Shaping a minibinder for an alpha/beta fold hydrolase

This site poses a problem of mixed chemistry. Aromatic and aliphatic side chains lie among charged ones, while glycines and alanines leave stretches of backbone exposed. A binder must cover the nonpolar surface without stranding polar groups away from water.

The target is an alpha/beta fold hydrolase from Pseudomonadota: MVSSQQRLVAEKLGIRKVVTVVGASMGGMQALQWAVSYPDMMDSVVPIIPLGRTPAWTTGVLEMLRQGIMADPRWNGGNYPSSQPPEQGMRLWSGWLSGVIVRTPGYQESLFPNSQDAIGYLKGVQDAGWRRMDAVDWIYQSWAYDRHNLGATPGFDGDYHRALKSIKAKTLILAGTGDLLNPEYEAMEAARFIPDVRYVAINEKLPMGHVSGAGISAPENELQNAEIARFLEAVTDRGRKIQ

The starting design is a 94-residue minibinder: MRELLEAVVKLKNAVRALYEYGYLGNPEKVKELGEALKELQKALVKEKLYSVLYQIESGVLNMVFNEIVGNPEAVRKAYEEVMDILDELLEKYR

In silico complex, binder last:
């Protein structure tokens, strides 16, 4: 995937170098992959809530979500008609992924201190979110997520730390405190080996997990805003971005 | 219900300001967005409007992340979706 993207940019657009690559979640994982695969194509990279490799914990989380979808009688091995998607499986998927896994107990308790509101919110997440993605598409995406590992890049022979050390781009990692989907400890490990890196943890005082930096908490969003703006300003003064 | 409508207007103003001036380098507007969202969250929970709460949260998140990654068409789409939901609340509960 990343090599096809690089070839398209280089061959179709005539762009040989970019100032900054920015991405969030899977986009942040892809931004790091780009930085390892094509270290001379960018001056800087800003991976937000990323992983350098998907840890065993995360693969287990995604497997339980997959099993919930596949347990729906309508799943039919992925051969359901579009008019009869596995709705119950996708409701469980939405509730667990968007209502629980990407959040933290402390933050959610601050919003929903009684059980009726907590349950009501999760049912609301199911109602509003279950059609956000097609079940088969998400399952294939989640298998690709399982396999993400910068060390698997050709030339590194599974050596994750050597892959990280090869990154030439100036790097700003923004991680969500309490993130159960992309655990902070993997982003911290990546930061230990990337040569020119700044690591910023978001929401240290009230962890918000994977949804950190989304305009939900003023103090931590102020920190994120300031760190990204300052980083881009410094890099932009020395280089150019794709416009 | 008055509290809900006041919170909706406050969030509309904060979202519009963020859309006009941008997320990055504008910490005062980011703070106003967060405060307005927190007030609306409380009002929506009080009225048991949980699905609408999730939709607004998701729309604001999409707007901010797409601003940061530099996708202005996605920012505009997320902005319009959030504003539509807020306008529907004003119409329904005024």
């Amino acid at each position: 995937m990343v090599s096809s993207q690089q070839r398209l940019v280089a061959e179709k657009l005539g762009i040989r170098k970019v100032v900054t690559v920015v991405g969030a979640s899977m986009g942040g994982m892809q931004a790091l992959q780009w930085a390892v695969s094509y270290p001379d194509m960018m001056d800087s990279v800003v991976p937000i809530i990323p992983l350098g490799r998907t840890p065993a914990w995360t693969t287990g989380v995604l497997e339980m979500l997959r099993q919930g979808i596949m347990a729906d009688p309508r799943w039919n091995g992925g051969n359901y008609p579009s008019s009869q998607p596995p709705e119950q499986g996708m409701r469980l998927w939405s509730g667990w992924l968007s209502g629980v896994i990407v959040r933290t107990p402390g933050y959610q308790e601050s919003l929903f201190p009684n059980s009726q509101d907590a349950i009501g919110y999760l049912k609301g997440v199911q109602d509003a979110g279950w059609r956000r993605m097609d079940a088969v598409d998400w399952i294939y995406q989640s298998w690709a997520y399982d396999r993400h590992n910068l060390g698997a890049t050709p030339g590194f022979d599974g050596d994750y730390h050597r892959a990280l050390k090869s990154i030439k781009a100036k790097t700003l990692i923004l991680a969500g405190t309490g993130d159960l989907l992309n655990p902070e400890y993997e982003a911290m490990e990546a930061a230990r080996f990337i040569p020119d890196v700044r690591y910023v943890a978001i929401n240290e005082k009230l962890p918000m997990g994977h949804v950190s930096g989304a305009g939900i908490s003023a103090p931590e969003n102020e920190l994120q805003n300031a760190e990204i703006a300052r980083f881009l300003e410094a890099v932009t003064d020395r280089g150019r971005k794709i416009q | 219900m008055r509290e809900l409508l006041e919170a909706v207007v406050k969030l509309k103003n904060a979202v519009r300001a963020l859309y006009e001036y941008g997320y990055l380098g504008n910490p005062e507007k980011v703070k106003e967005l967060g405060e307005a969202l927190k007030e609306l969250q409380k009002a929506l929970v009080k009225e048991k409007l949980y699905s609408v709460l999730y939709q607004i949260e998701s729309g604001v998140l999409n707007m901010v992340f797409n601003e940061i990654v530099g996708n202005p068409e996605a920012v505009r789409k997320a902005y319009e979706e959030v504003m539509d939901i807020l306008d529907e609340l004003l119409e329904k509960y005024r």

All structures and outcomes here are model predictions, not experimental measurements. Each variant is made from, and compared with, the best design so far, called the working design. Edited positions are the binder's, and the residues they touch are the target's.

S58, in the binder's third helix, has no steady target contact. Is binding preserved in the S58V variant?

Prediction: Preserved and improved. Valine packs against R132, plausibly adding nonpolar contact along the arginine's stem, although binder Y54 loses its hydrogen bond to that residue. S58V enters the working design.

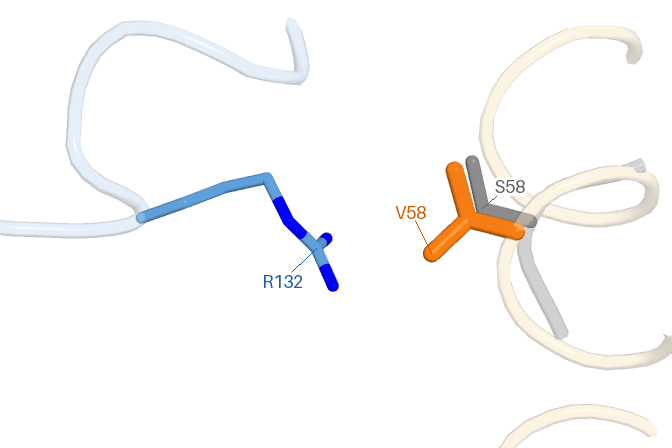
S58V near target R132, with the old side chain gray, the new one orange and the target blue. The close-ups each come from a single predicted structure, whose polar contacts are dashed; the description keeps to bonds found in a majority of the models.

Loop residue N26 grazes N225, Q41 in the second helix brushes Y107, L111 and I216, and V69 in the third packs against V22. How does N26F/Q41N/V69A affect recognition of the target?

Prediction: Recognition looks essentially the same. F26 still only grazes N225, N41 loses steady contact and A69 just reaches V22. These contacts seem peripheral, and the edits are not kept.

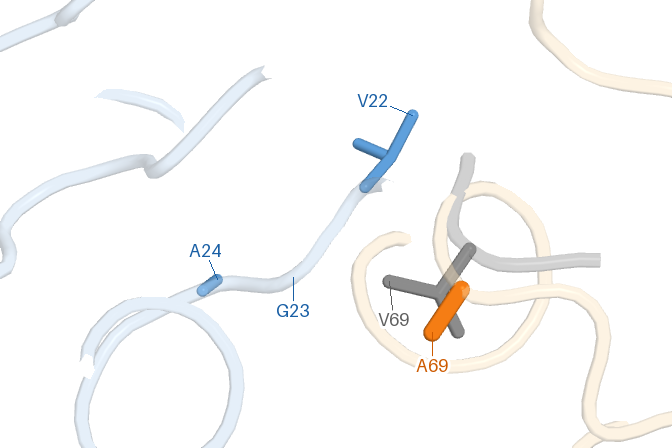
V69A beside target V22, G23 and A24.

The backbone of loop residue G25 hydrogen-bonds to N225, and V30 rests on N221, E222 and N225. Y54, in the third helix, hydrogen-bonds to S98 and packs against S98, Y121, V125 and A128. Does G25D/V30I/Y54N tend to improve or spoil binding?

Prediction: It tends to spoil it badly. D25 loses contact, I30 keeps only N221, and N54 hydrogen-bonds to Y121 but packs only on V125 and A128. Losing the ring or disturbing the loop could each be responsible.

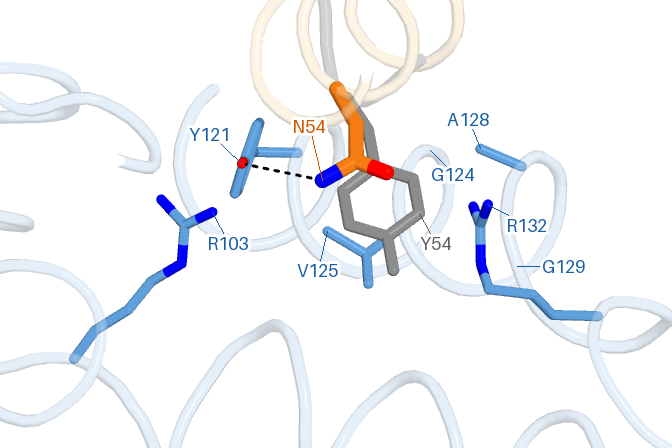
Y54N among target Y121, V125 and A128.

Y50, early in the third helix, hydrogen-bonds to D117 and lies against D117, G120 and Y121. Is Y50H a weaker or stronger partner for the target?

Prediction: Much weaker, it appears. Histidine keeps G120 and Y121 but loses D117 altogether. Its smaller, more polar ring probably covers this patch poorly.

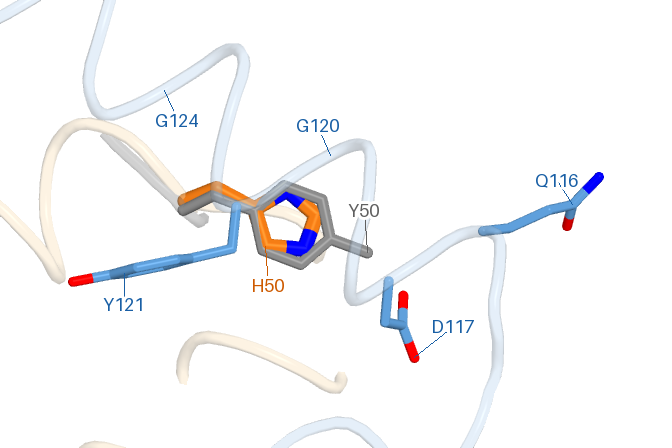
Y50H near target D117, G120 and Y121.

Relative to the working design, would Y50G, which removes that same side chain entirely, raise or lower binding?

Prediction: Lower it sharply, most likely. Glycine scarcely reaches Y121, and binder E57 stops packing there too. Lost surface and glycine's poor helix propensity may both contribute.

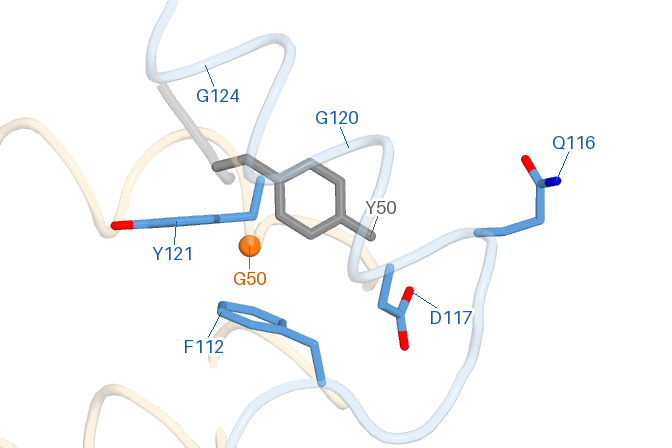
Y50G near target D117, G120 and Y121.

Y54F removes the hydroxyl that hydrogen-bonds to S98. Is binding preserved?

Prediction: Yes, essentially preserved. Phenylalanine still packs against S98, Y121, V125 and A128, suggesting that the ring matters more than the hydroxyl. The working design keeps Y54.

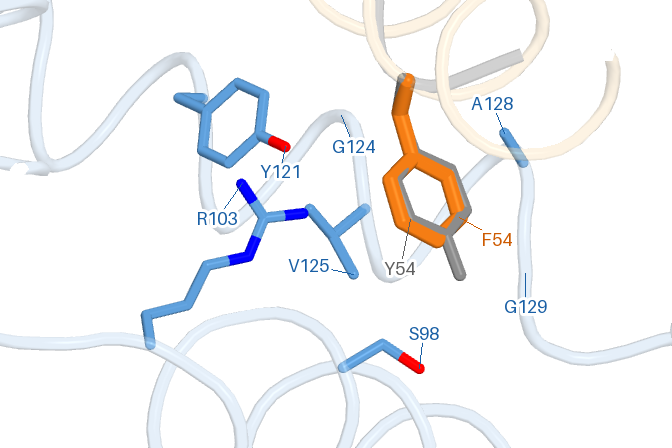
Y54F among target S98, Y121, V125 and A128.

Along the third helix, Y50 covers D117, G120 and Y121, L53 packs against F112 and Y121, and V60 skims A214 and G215. What does Y50F/L53R/V60A do to recognition?

Prediction: Recognition suffers greatly, and no reliable bound arrangement emerges. Putting arginine's charge into leucine's nonpolar niche is a plausible cause, though not an isolated one.

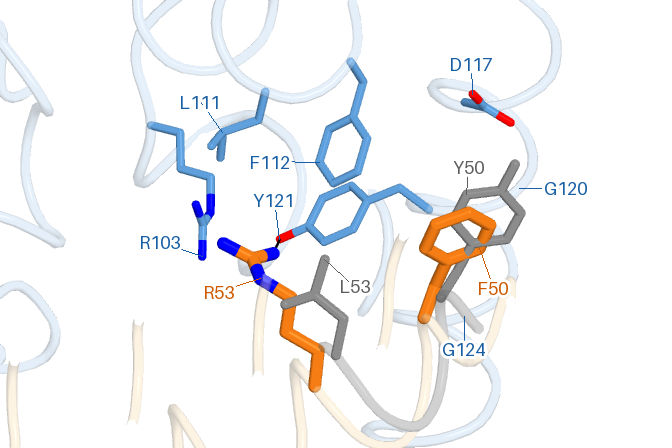
Y50F/L53R near target F112, D117 and Y121.

L33, in the second helix, grazes G215 and N221. Y54 sits against S98, Y121, V125 and A128, and F65, late in the third helix, against A24, G213 and A214. Does L33R/Y54T/F65Y improve or spoil binding?

Prediction: It spoils it severely, leaving the binder's placement uncertain. Threonine probably cannot fill the ring's space, but the new charge or the hydroxyl at 65 may also hurt.

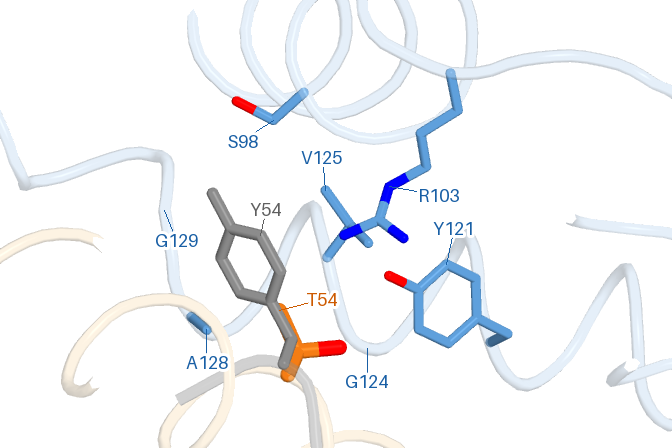
Y54T among target S98, Y121, V125 and A128.

E35, in the second helix, just reaches A218, S51 packs against G124, and Y54 hydrogen-bonds to S98. Is E35D/S51I/Y54F a weaker or stronger partner?

Prediction: Weaker, it appears. D35 still grazes A218, I51 adds D127, and F54 retains the ring's packing. Since Y54F alone is neutral, suspicion falls on the other edits or the combination, but the contacts offer no clear explanation.

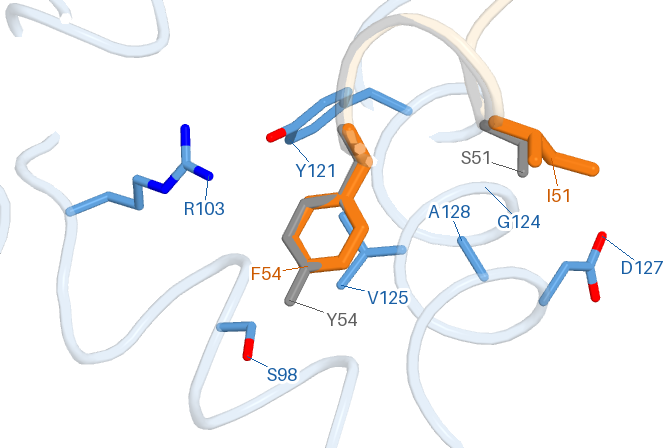
Y54F/S51I near target S98, G124 and D127.

Y50K places a positive side chain where tyrosine meets D117, G120 and Y121. Would it raise or lower binding?

Prediction: Lower it greatly, most likely, with no dependable docking. Lysine could in principle pair with D117, but a flexible charged chain seems a poor replacement for a flat ring.

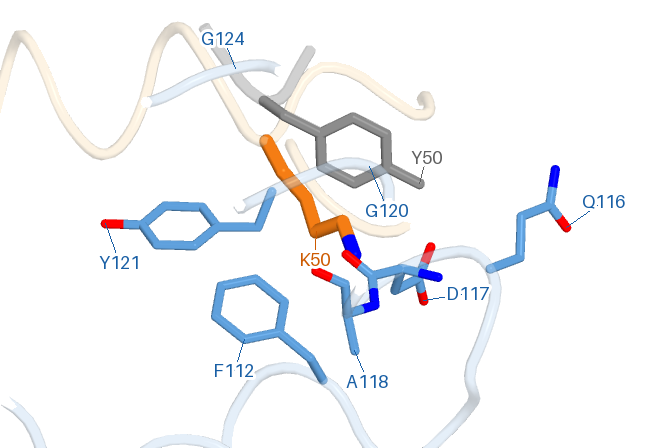
Y50K laid onto the earlier design's pose, near target D117, G120 and Y121.

In the third helix, Q55 touches A128, and F65 covers A24, G213 and A214. E57 forms a salt bridge with R103 and both hydrogen-bonds to and packs against Y121. Is binding preserved in Q55N/E57P/F65I?

Prediction: No, it is greatly reduced, and the complex cannot be placed with confidence. Proline removes the charge and may kink the helix, though the other edits could share the blame.

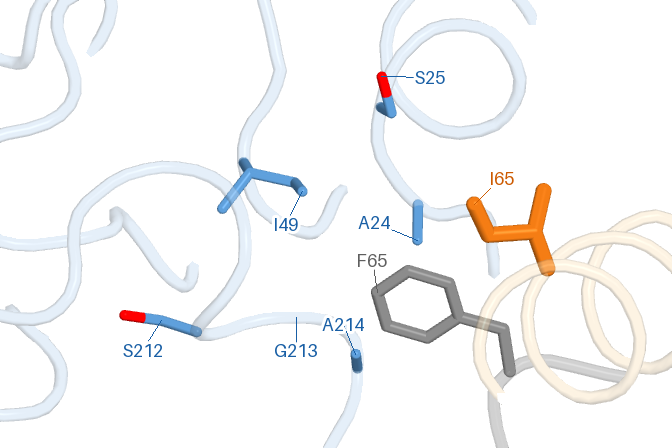
F65I near target A24, G213 and A214.

Y54W enlarges the ring lying against S98, Y121, V125 and A128. How does recognition respond?

Prediction: It looks essentially the same. Tryptophan keeps that packing and reaches G129 and R132, but lacks the hydrogen bond to S98. There seems to be room without reward, so Y54 stays.

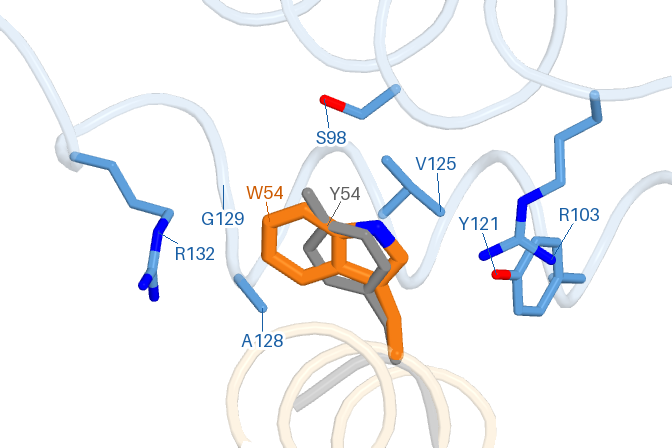
Y54W near target S98, Y121, G129 and R132.

L33 grazes G215 and N221, E57 engages R103 and Y121, and L61, in the third helix, packs against A214. Does L33F/E57L/L61A tend to improve or spoil binding?

Prediction: It tends to spoil it badly, and no convincing complex forms. Leucine cannot pair with R103, so both poor variants at 57 lack the carboxylate, although neither isolates its loss.

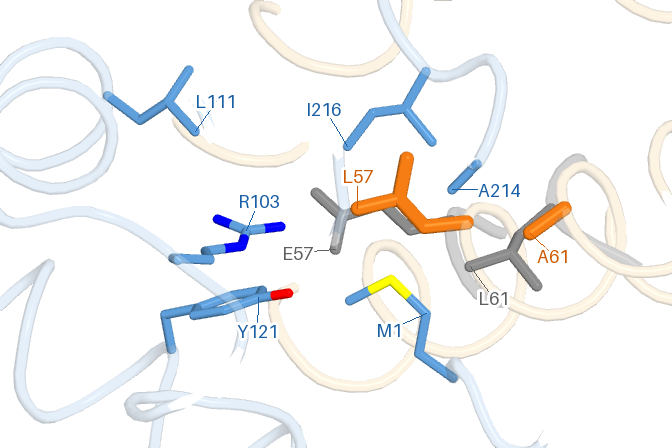
E57L/L61A near target R103, Y121 and A214.

L37, in the second helix, packs against I216, L61 meets A214, and V64 skims G213, A214, G215 and Q224. Is L37R/L61N/V64I a weaker or stronger partner?

Prediction: Weaker, it appears. R37 trades I216 packing for a hydrogen bond to the G215 backbone, perhaps a poor exchange on a nonpolar patch. N61 keeps A214, and I64 only brushes A214 and G215.

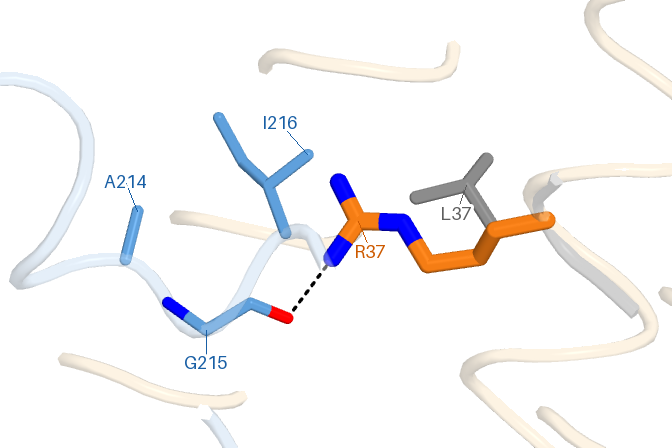
L37R near target A214, G215 and I216.

Loop residue L24 rests on I228, Y50 hydrogen-bonds to D117, and L61 meets A214. Would L24E/Y50F/L61Q raise or lower binding?

Prediction: Neither, most likely. E24 leaves I228 and the loop's hydrogen bonds rearrange, while Q61 keeps A214. F50 packs against F112, D117, G120 and Y121, suggesting that position 50 needs its ring more than its hydroxyl. The edits are not kept.

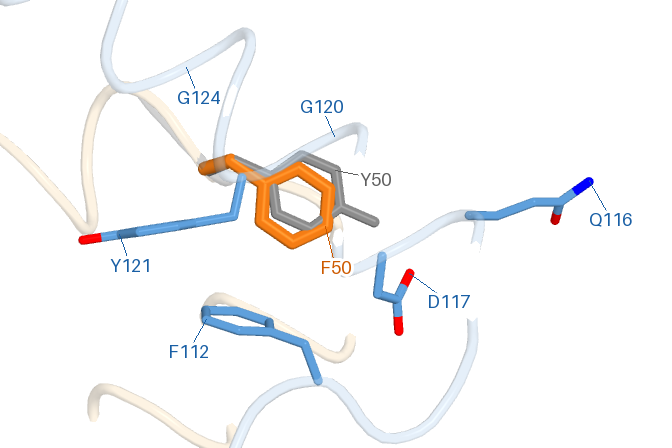
Y50F near target F112, D117, G120 and Y121.

K48, in the loop before the third helix, forms a salt bridge with D117. L61 meets A214, and F65 covers A24, G213 and A214. Is binding preserved in K48L/L61Q/F65S?

Prediction: No, it is greatly reduced. L48 only grazes Q116 and D117, and S65 loses steady contact. Q61 keeps A214 and was tolerated before, so the lost salt bridge or ring is the likelier cause.

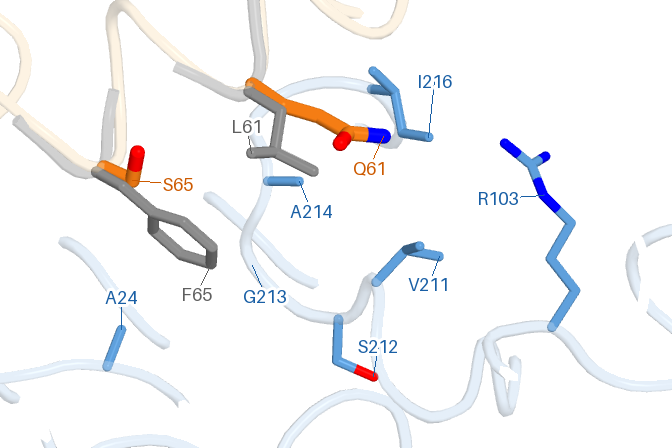
F65S/L61Q near target A24, G213 and A214.

L37 packs against I216, Y50 hydrogen-bonds to D117, and L61 touches A214. How does L37F/Y50F/L61A affect recognition?

Prediction: Recognition improves. F37 keeps I216, F50 adds F112 while giving up the hydrogen bond, and A61 makes a backbone-to-backbone hydrogen bond with A214. Binder L33 now packs against G215. Alanine may permit a closer approach, but no single edit can be credited. All three enter the working design.

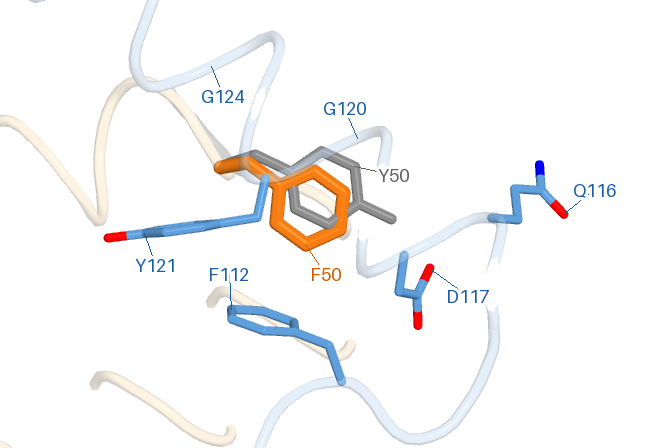
Y50F beside target F112, D117, G120 and Y121.

The best design overall carries L37F/Y50F/S58V/L61A, has a confidently modelled interface and is predicted to bind far better than the start: MRELLEAVVKLKNAVRALYEYGYLGNPEKVKELGEAFKELQKALVKEKLFSVLYQIEVGVANMVFNEIVGNPEAVRKAYEEVMDILDELLEKYR

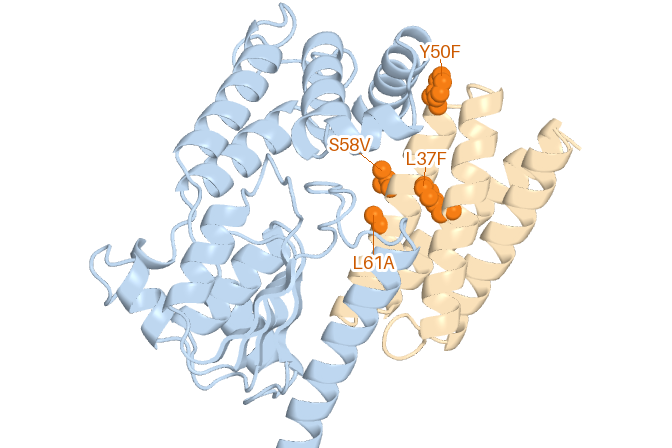
The final complex, with the target pale blue, the binder pale orange and changed side chains as orange spheres.

The predictions favor an interface carried by the binder's third helix, with aromatic rings on either side of target Y121. Position 50 suits phenylalanine or tyrosine, and position 54 accepts tyrosine, phenylalanine or tryptophan. Valine is favored over serine at 58.

On evidence from combined edits, they also favor nonpolar residues at 37 against I216 and at 53 against Y121, phenylalanine at 65, and alanine at 61 beside A214. Binder E57 and K48 appear worth keeping as charge partners for target R103 and D117, as does binder G25, whose backbone meets N225. The changes to avoid are histidine, glycine or lysine at 50 and, less certainly, small polar residues at 54 or 65, arginine at nonpolar contacts, and proline within the third helix.